# Antibody substitutions against a Fido domain-containing protein

The target is a Fido domain-containing protein from Betaproteobacteria.

Target sequence: MVQFVVIDVENVILIHDAVIGKKELRGLAKDKSLEATLERVHNRLQFGFISDAFDLAACYATFIAKGHCFNDANKRTSAAVLFFILTENGIEINFPTLELGDWIIAIASDMKTEVELAGWLRSHTS

Starting antibody Fv, numbered sequentially along each chain: VH: QVQLVQSGAEVKKPGSSVKVSCKASGGTFSGLYIHWVRQAPGQGLEWIGRIAILFGKTNYNQKFKGRATITADKSTSTAYMELSSLRSEDTAVYYCARREFIGPRYNIYWGQGTLVTVSS VL: QIQLTQSPSSLSASVGDRVTITCSASSSGYGMYWYQQKPGKAPKAWIYYTSNLYSGVPSRFSGSGSGTDYTLTISSLQPEDFATYYCQQKYQTLWTFGGGTKVEIK

Structure prediction before any mutation:
């Protein structure tokens, strides 16, 4: 069984605090649960829907971008968590950051899926 | 400009401790991993451990657990590695290395190294 | 813990030779990272995630492999390539280095 490095609520909040701009509203949004959002990711792990670190990173990015758990910077937090998850699981690859931003916007608006994002990440291994 | 500058060479007696510093400049200190790696004369690279600055979380090579302590001071952008109960086998060049984990940078940058000599 | 077996430990070669260095990992799925080190200097990041060259690394270098078995190849050895090369894997926050391969002038 593959064992992945994961991220908890506290560390997602720390990443959010590190990427938020000075003019933006910090912190968790009302009536949203970051805990529930991360639990959905961890359930996918538990039930065997995550086969590699690219799947896991795309899953976190998708749920954070769509969960709207923060007042501001949900998309930037999503991207930063994606970088963290890849790195912690030993995947250090170069990919265009502007394209990642476009992917996360498309994910948030249901124009792209997390499976497609994982495929795009995986395409940068060669 | 991304840099890591380490403290100067040290000569230590067996049984003492050494604390090597590693000052980072360029980029955002809190978004770094700082790794510590040593190299004994004529030998290969040996990973000691790391700190994830943002989280304050450390991880160690099991060989050094109990003797090595890695810390950081965000106010001075400086990481430290302390190795206790020194023996002659700890004579080595000690390197720090940095890697961003929040941004898209994939490069690993190394400090210049710090020679620690343990002799009686 | 990952263990890396790097071979050979040293080799002698002439300018223009094709050089191949191997690295075997005790665990699969993590790719391979390579460093170049010259005497008296810190290691330099050389190849990331198996086959990707860092910026400034000459195209005569290549990396390949999958699973547990990886190689670094220099297609035509140049004088500046005489150095020690280390493989590395990263697993669950841990770094593991191979024992190194010293490439010397014949």
């Amino acid at each position: 069984m593959v064992q992945f490095v994961v991220i908890d609520v506290e560390n997602v909040i720390l990443i959010h605090d590190a990427v938020i701009g000075k003019k933006e509203l910090r912190g968790l949004a009302k009536d949203k649960s970051l805990e529930a959002t991360l639990e959905r990711v961890h359930n996918r792990l538990q039930f065997g829907f995550i086969s590699d670190a690219f799947d896991l990173a795309a899953c976190y990015a998708t749920f954070i971008a769509k969960g709207h758990c923060f007042n501001d910077a949900n998309k930037r937090t999503s991207a930063a968590v994606l970088f963290f998850i890849l790195t912690e699981n030993g995947i250090e690859i170069n990919f265009p950051t502007l394209e990642l931003g476009d992917w996360i916007i498309a994910i948030a608006s249901d124009m792209k899926t997390e499976v497609e994002l994982a495929g795009w990440l995986r395409s940068h291994t060669s | 400009q991304v840099q890591l500058v380490q403290s100067g060479a040290e000569v230590k007696k067996p049984g003492s401790s050494v604390k090597v510093s590693c000052k980072a400049s360029g980029g955002t200190f809190s978004g770094l991993y700082i790794h510590w790696v040593r190299q004994a004369p004529g030998q290969g690279l040996e990973w000691i451990g790391r700190i994830a600055i943002l989280f304050g979380k450390t991880n160690y090579n099991q060989k050094f657990k109990g003797r090595a302590t890695i810390t950081a001071d965000k106010s001075t952008s400086t990481a430290y590695m302390e190795l206790s109960s020194l023996r002659s086998e700890d004579t080595a060049v000690y390197y720090c290395a940095r890697r961003e984990f929040i941004g898209p940078r994939y490069n690993i940058y190394w400090g210049q190294g710090t020679l620690v000599t343990v002799s009686s | 813990q990952i263990q890396l077996t790097q071979s050979p430990s040293s080799l002698s070669a002439s300018v223009g030779d094709r050089v191949t260095i191997t690295c075997s990992a005790s665990s699969s799925g993590y790719g391979m990272y390579w460093y170049q080190q010259k005497p008296g200097k810190a290691p330099k990041a050389w190849i990331y995630y198996t086959s990707n060259l860092y910026s400034g690394v000459p195209s005569r270098f290549s990396g390949s492999g999958s699973g547990t078995d990886y190689t670094l190849t220099i297609s035509s050895l140049q004088p500046e390539d005489f150095a020690t090369y280390y493989c590395q894997q990263k697993y669950q926050t841990l770094w593991t280095f191979g024992g190194g391969t010293k490439v010397e002038i014949k």

All structures and outcomes here are predictions, with no affinity measurements behind them.

## The E92 loop and the L14 helix

Light-chain K90 forms a salt bridge with target E92 in the starting design, our first reference. What does K90→R do? The modelled interface deteriorates sharply, and no reliable pose emerges. Both residues are positive, so arginine's bulkier tip may be the difficulty.

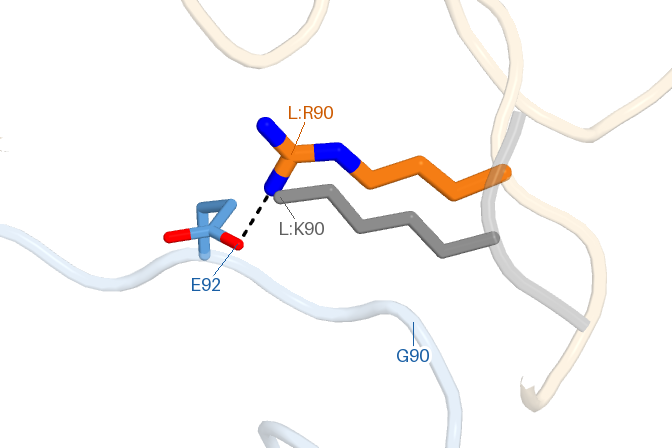
Light-chain K90→R near target G90 and E92, with the old side chain gray, the new one orange and target residues blue. Here and below, any dashes link polar atoms that lie close in one sampled model; the text counts only contacts that most of the models share.

Heavy-chain L54, in CDR-H2, rests against target L14, I15 and A18. How does L54→D fare? The deterioration is large, leaving the antibody without a convincing placement. Aspartate would probably have to shed water against this nonpolar patch, with no partner for its charge.

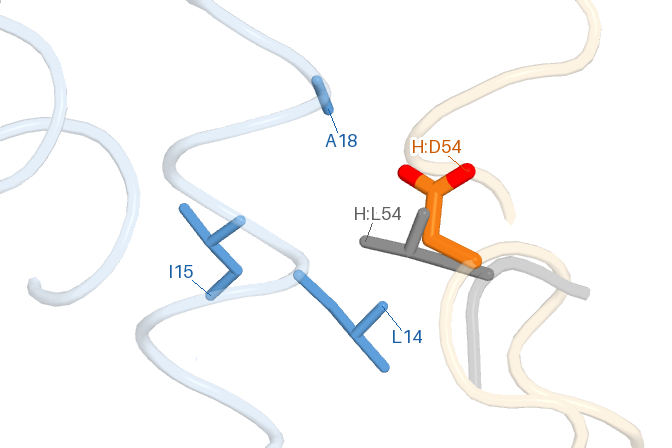
Heavy-chain L54→D beside target L14, I15 and A18.

What follows from Y48→T in the light-chain framework, where tyrosine touches target I93 and N94? The modelled interface improves, and this variant becomes the reference. Threonine only grazes target E92 and I93, while heavy-chain Y106 gains contact with E92. Removing the ring may let neighbors settle against the loop.

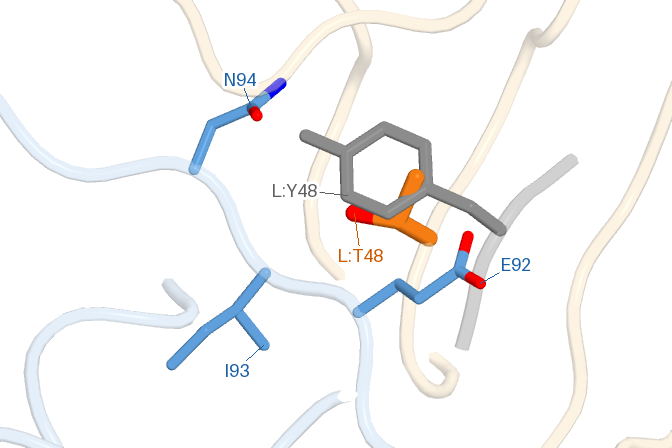
Light-chain Y48→T with target E92, I93 and N94.

## The helical face around F84 and E88

Heavy-chain F55 lies against target N11, L14, I15 and F84. Does the hydroxyl added by F55→Y matter? The modelled interface deteriorates greatly. Tyrosine retains target N11 and F84 but loses L14 and I15, suggesting that the site suits a fully nonpolar ring.

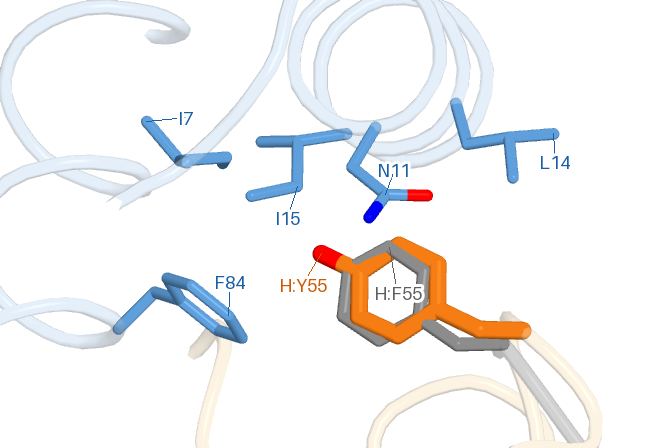
Heavy-chain F55→Y among target N11, L14, I15 and F84.

Nearby, heavy-chain R50 makes a salt bridge to target E88. What happens with R50→L? This step brings a steep deterioration and no dependable pose. Leucine cannot pair with glutamate, so the lost charge is a likely cause.

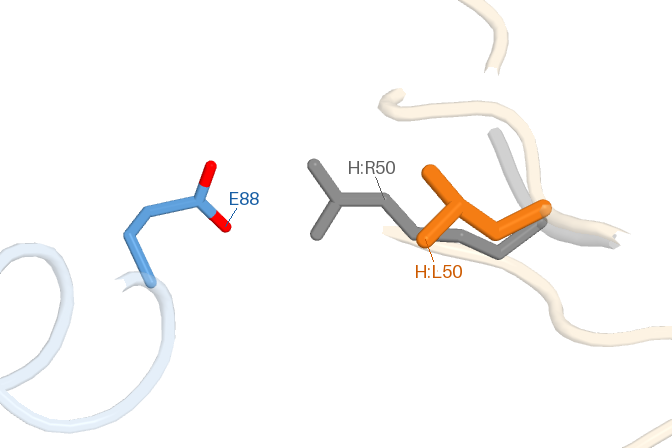
Heavy-chain R50→L near target E88, overlaid on the reference pose.

In CDR-H3, heavy-chain P104 hydrogen-bonds through its backbone to target T97. How is P104→Y received? The modelled interface deteriorates severely, and the pose becomes uncertain. Proline may hold the loop in shape, or tyrosine may simply be too large.

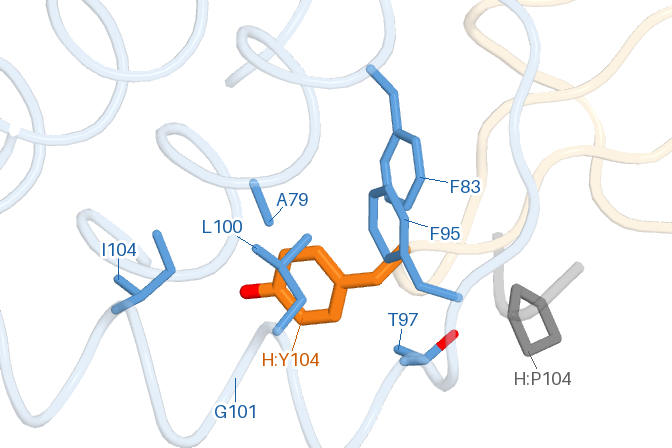
Heavy-chain P104→Y overlaid on the reference pose, near target F83, F95 and T97.

## The I91 and F84 patches

Light-chain Y49, in CDR-L2, spans target F54, I91, I93 and T125. What comes of Y49→L? The modelled interface deteriorates. Leucine keeps only target I91, and heavy-chain Y106 loses its packing against target E92 and I93. New contacts from heavy-chain R99 and light-chain Y30 apparently cannot replace the ring's broad coverage.

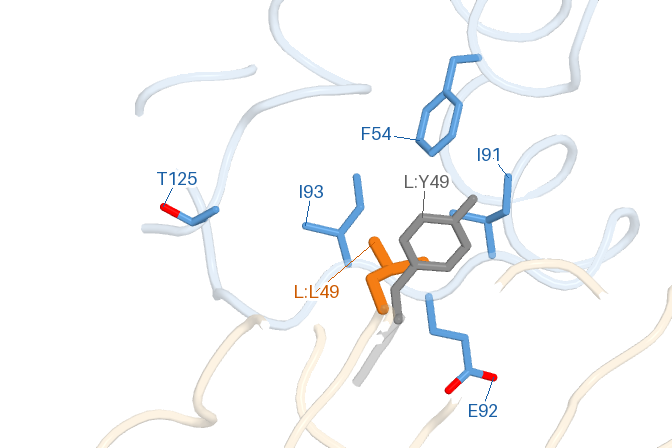
Light-chain Y49→L with target F54, I91, I93 and T125.

What if heavy-chain F55, still against target N11, L14, I15 and F84, shrinks through F55→T? A large deterioration follows. Threonine reaches only target F84, and the pose shifts. Heavy-chain L54 picks up target N11 and F84, but some contacts with target G90 and E92 disappear. Both substitutions at this position suggest that a large nonpolar group anchors the pose.

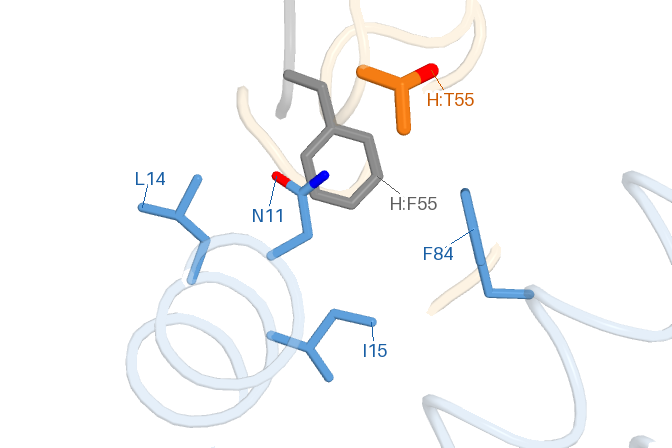
Heavy-chain F55→T among target N11, L14, I15 and F84.

Heavy-chain F101, in CDR-H3, also meets target I15 and F84. Where does F101→L lead? It improves the modelled interface and is carried forward. Leucine stays against target F84, while heavy-chain I102 gains target A80. A smaller hydrophobic residue plausibly lets the loop fit the helix more closely.

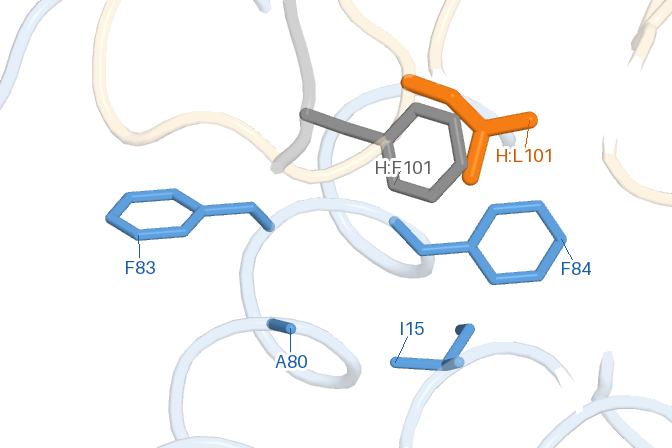
Heavy-chain F101→L beside target I15, A80, F83 and F84.

## The target's chain termini

Light-chain Y49 still covers target F54, I91, I93 and T125. How does Y49→N compare? The modelled interface deteriorates. Asparagine hydrogen-bonds to the backbone of target E92, but the ring's contacts vanish, as do hydrogen bonds from heavy-chain R99 to target T87 and light-chain S51 to target T125. The new polar contact seems insufficient compensation.

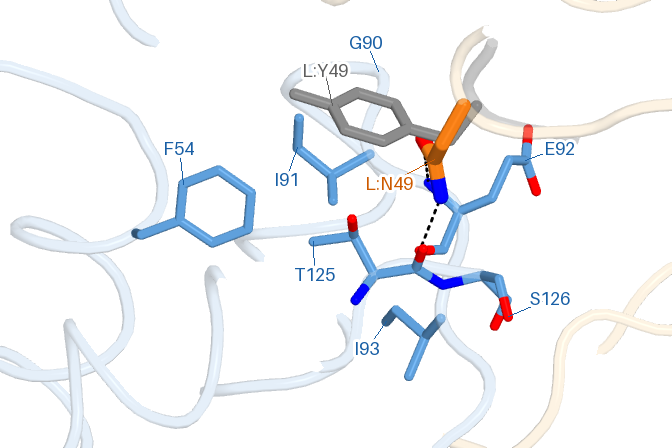
Light-chain Y49→N near target F54, I91, E92, I93 and T125.

What is the effect of light-chain S51→L, given serine's hydrogen bond to the backbone of target T125? The modelled interface is essentially unchanged, and the reference keeps serine. Leucine leans on target S126 instead, perhaps an even trade.

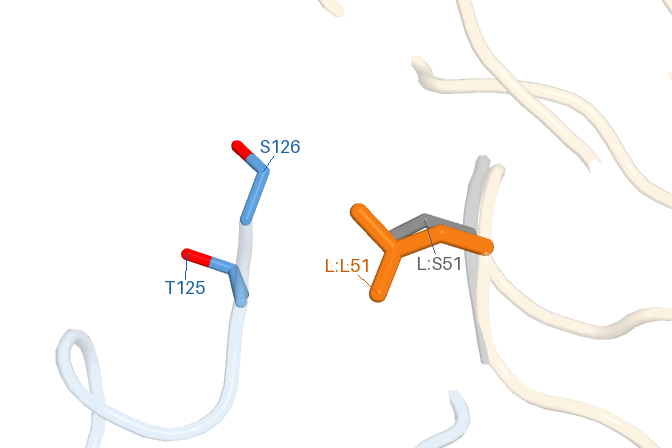
Light-chain S51→L beside target T125 and S126.

At the other terminus, target V5 contacts light-chain Q92 of CDR-L3. What does Q92→Y bring? This substitution makes the modelled interface deteriorate. Yet tyrosine touches target Q3, F4 and V5 and hydrogen-bonds to Q3, so the contacts do not explain the result.

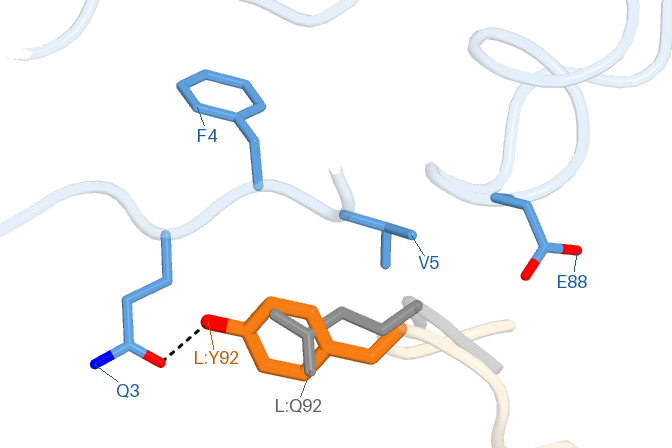
Light-chain Q92→Y with target Q3, F4, V5 and E88.

## The A18 edge and the loop from G90 to I93

Heavy-chain G31, in CDR-H1, has no consistent contact with the target. Does G31→N make a difference? The modelled interface improves, giving a new reference. Asparagine merely brushes target A18, too little to explain the gain, although replacing a flexible glycine might steady the loop.

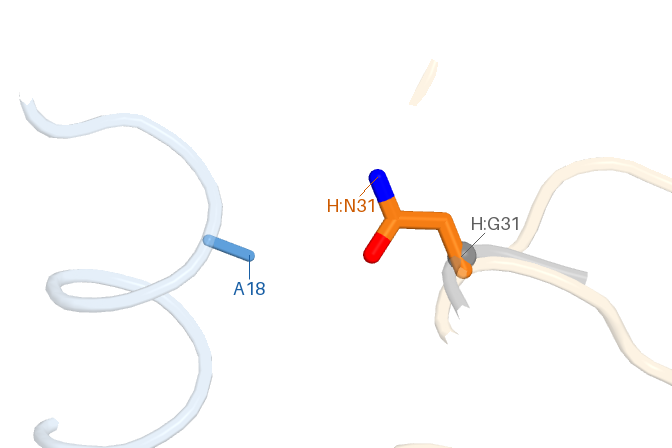
Heavy-chain G31→N near target A18.

Light-chain Y33, in CDR-L1, lies against target E92 and hydrogen-bonds to the backbone of target G90 and E92. How does Y33→T turn out? The modelled interface deteriorates. Threonine makes no lasting contact, probably because it is too short, and light-chain S51 loses its bond to target T125.

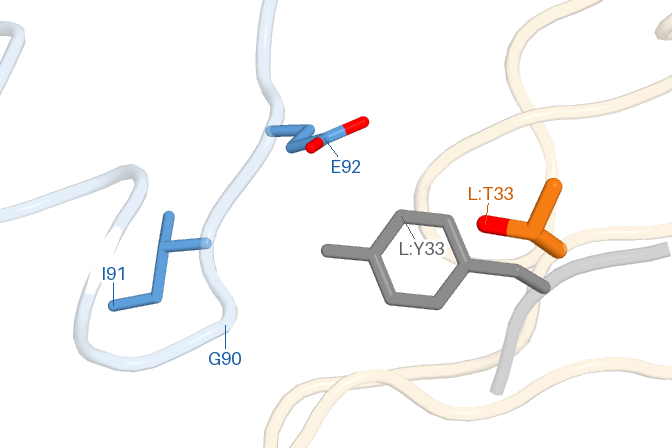
Light-chain Y33→T beside target G90, I91 and E92.

What about light-chain Y49→R, which puts a long, charged side chain where the ring meets target F54, I91, I93 and T125? The result is a deterioration. Arginine touches and hydrogen-bonds to target T125 but misses the others, while heavy-chain Y106 and light-chain S51 lose hydrogen bonds to the target. Like leucine and asparagine, it seems unable to cover the patch as tyrosine does.

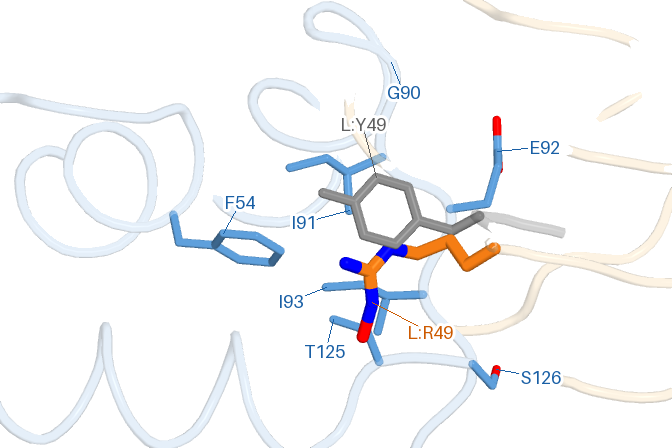
Light-chain Y49→R among target F54, I91, I93 and T125.

Heavy-chain R99, in CDR-H3, sits against target E92 in a salt bridge. What changes with R99→K? The modelled interface holds about level, and arginine stays. Lysine preserves both the packing and the bridge, suggesting that charge matters more than exact shape here.

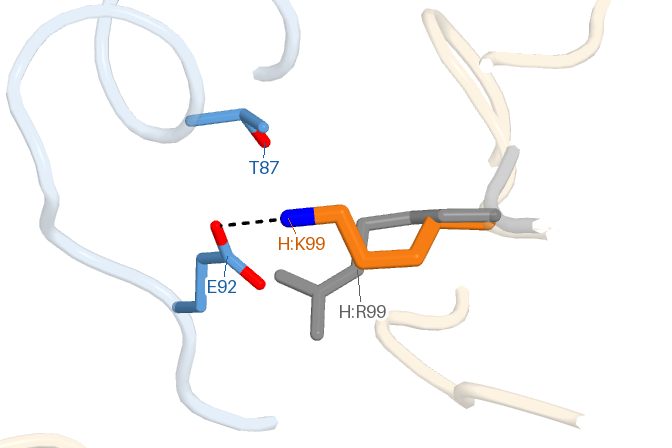
Heavy-chain R99→K with target T87 and E92.

## The whole interface

The best design combines light-chain Y48→T with heavy-chain G31→N/F101→L. Its modelled interface is greatly improved over the start, and is predicted with confidence.

Its sequence is: VH: QVQLVQSGAEVKKPGSSVKVSCKASGGTFSNLYIHWVRQAPGQGLEWIGRIAILFGKTNYNQKFKGRATITADKSTSTAYMELSSLRSEDTAVYYCARRELIGPRYNIYWGQGTLVTVSS VL: QIQLTQSPSSLSASVGDRVTITCSASSSGYGMYWYQQKPGKAPKAWITYTSNLYSGVPSRFSGSGSGTDYTLTISSLQPEDFATYYCQQKYQTLWTFGGGTKVEIK

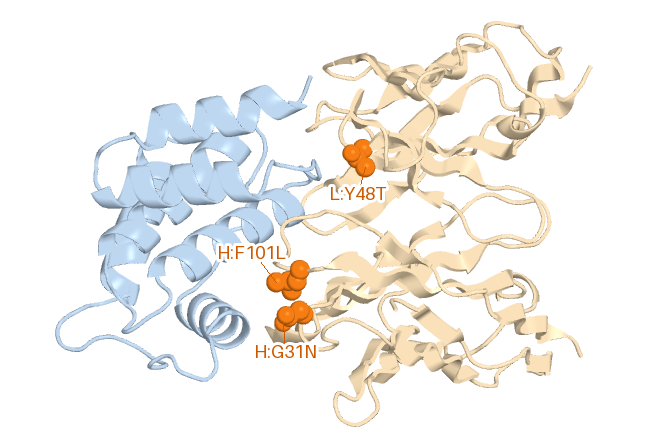
The final complex, with the target pale blue, the antibody pale orange and the substituted side chains as orange spheres.

On the target's helices, the predictions favor nonpolar side chains: heavy-chain L54 and F55 against target L14 and I15, and leucine over phenylalanine at heavy-chain 101, beside target F84. They also favor positive partners for the target's glutamates, with heavy-chain R50 at E88, and light-chain K90 plus either arginine or lysine at heavy-chain 99 at E92.

Along the target's G90 to I93 loop, they favor light-chain Y33 for backbone hydrogen bonds, light-chain Y49 for broad packing, and the smaller threonine at light-chain 48. Proline is preferred at heavy-chain 104 and asparagine at heavy-chain 31, while light-chain 51 accepts serine or leucine.

For predicted binding, the things to avoid are polar groups at heavy-chain 54 and 55, losing the charge at heavy-chain 50, removing the rings at light-chain 33 and 49, and added bulk at heavy-chain 104 or light-chain 90 and 92.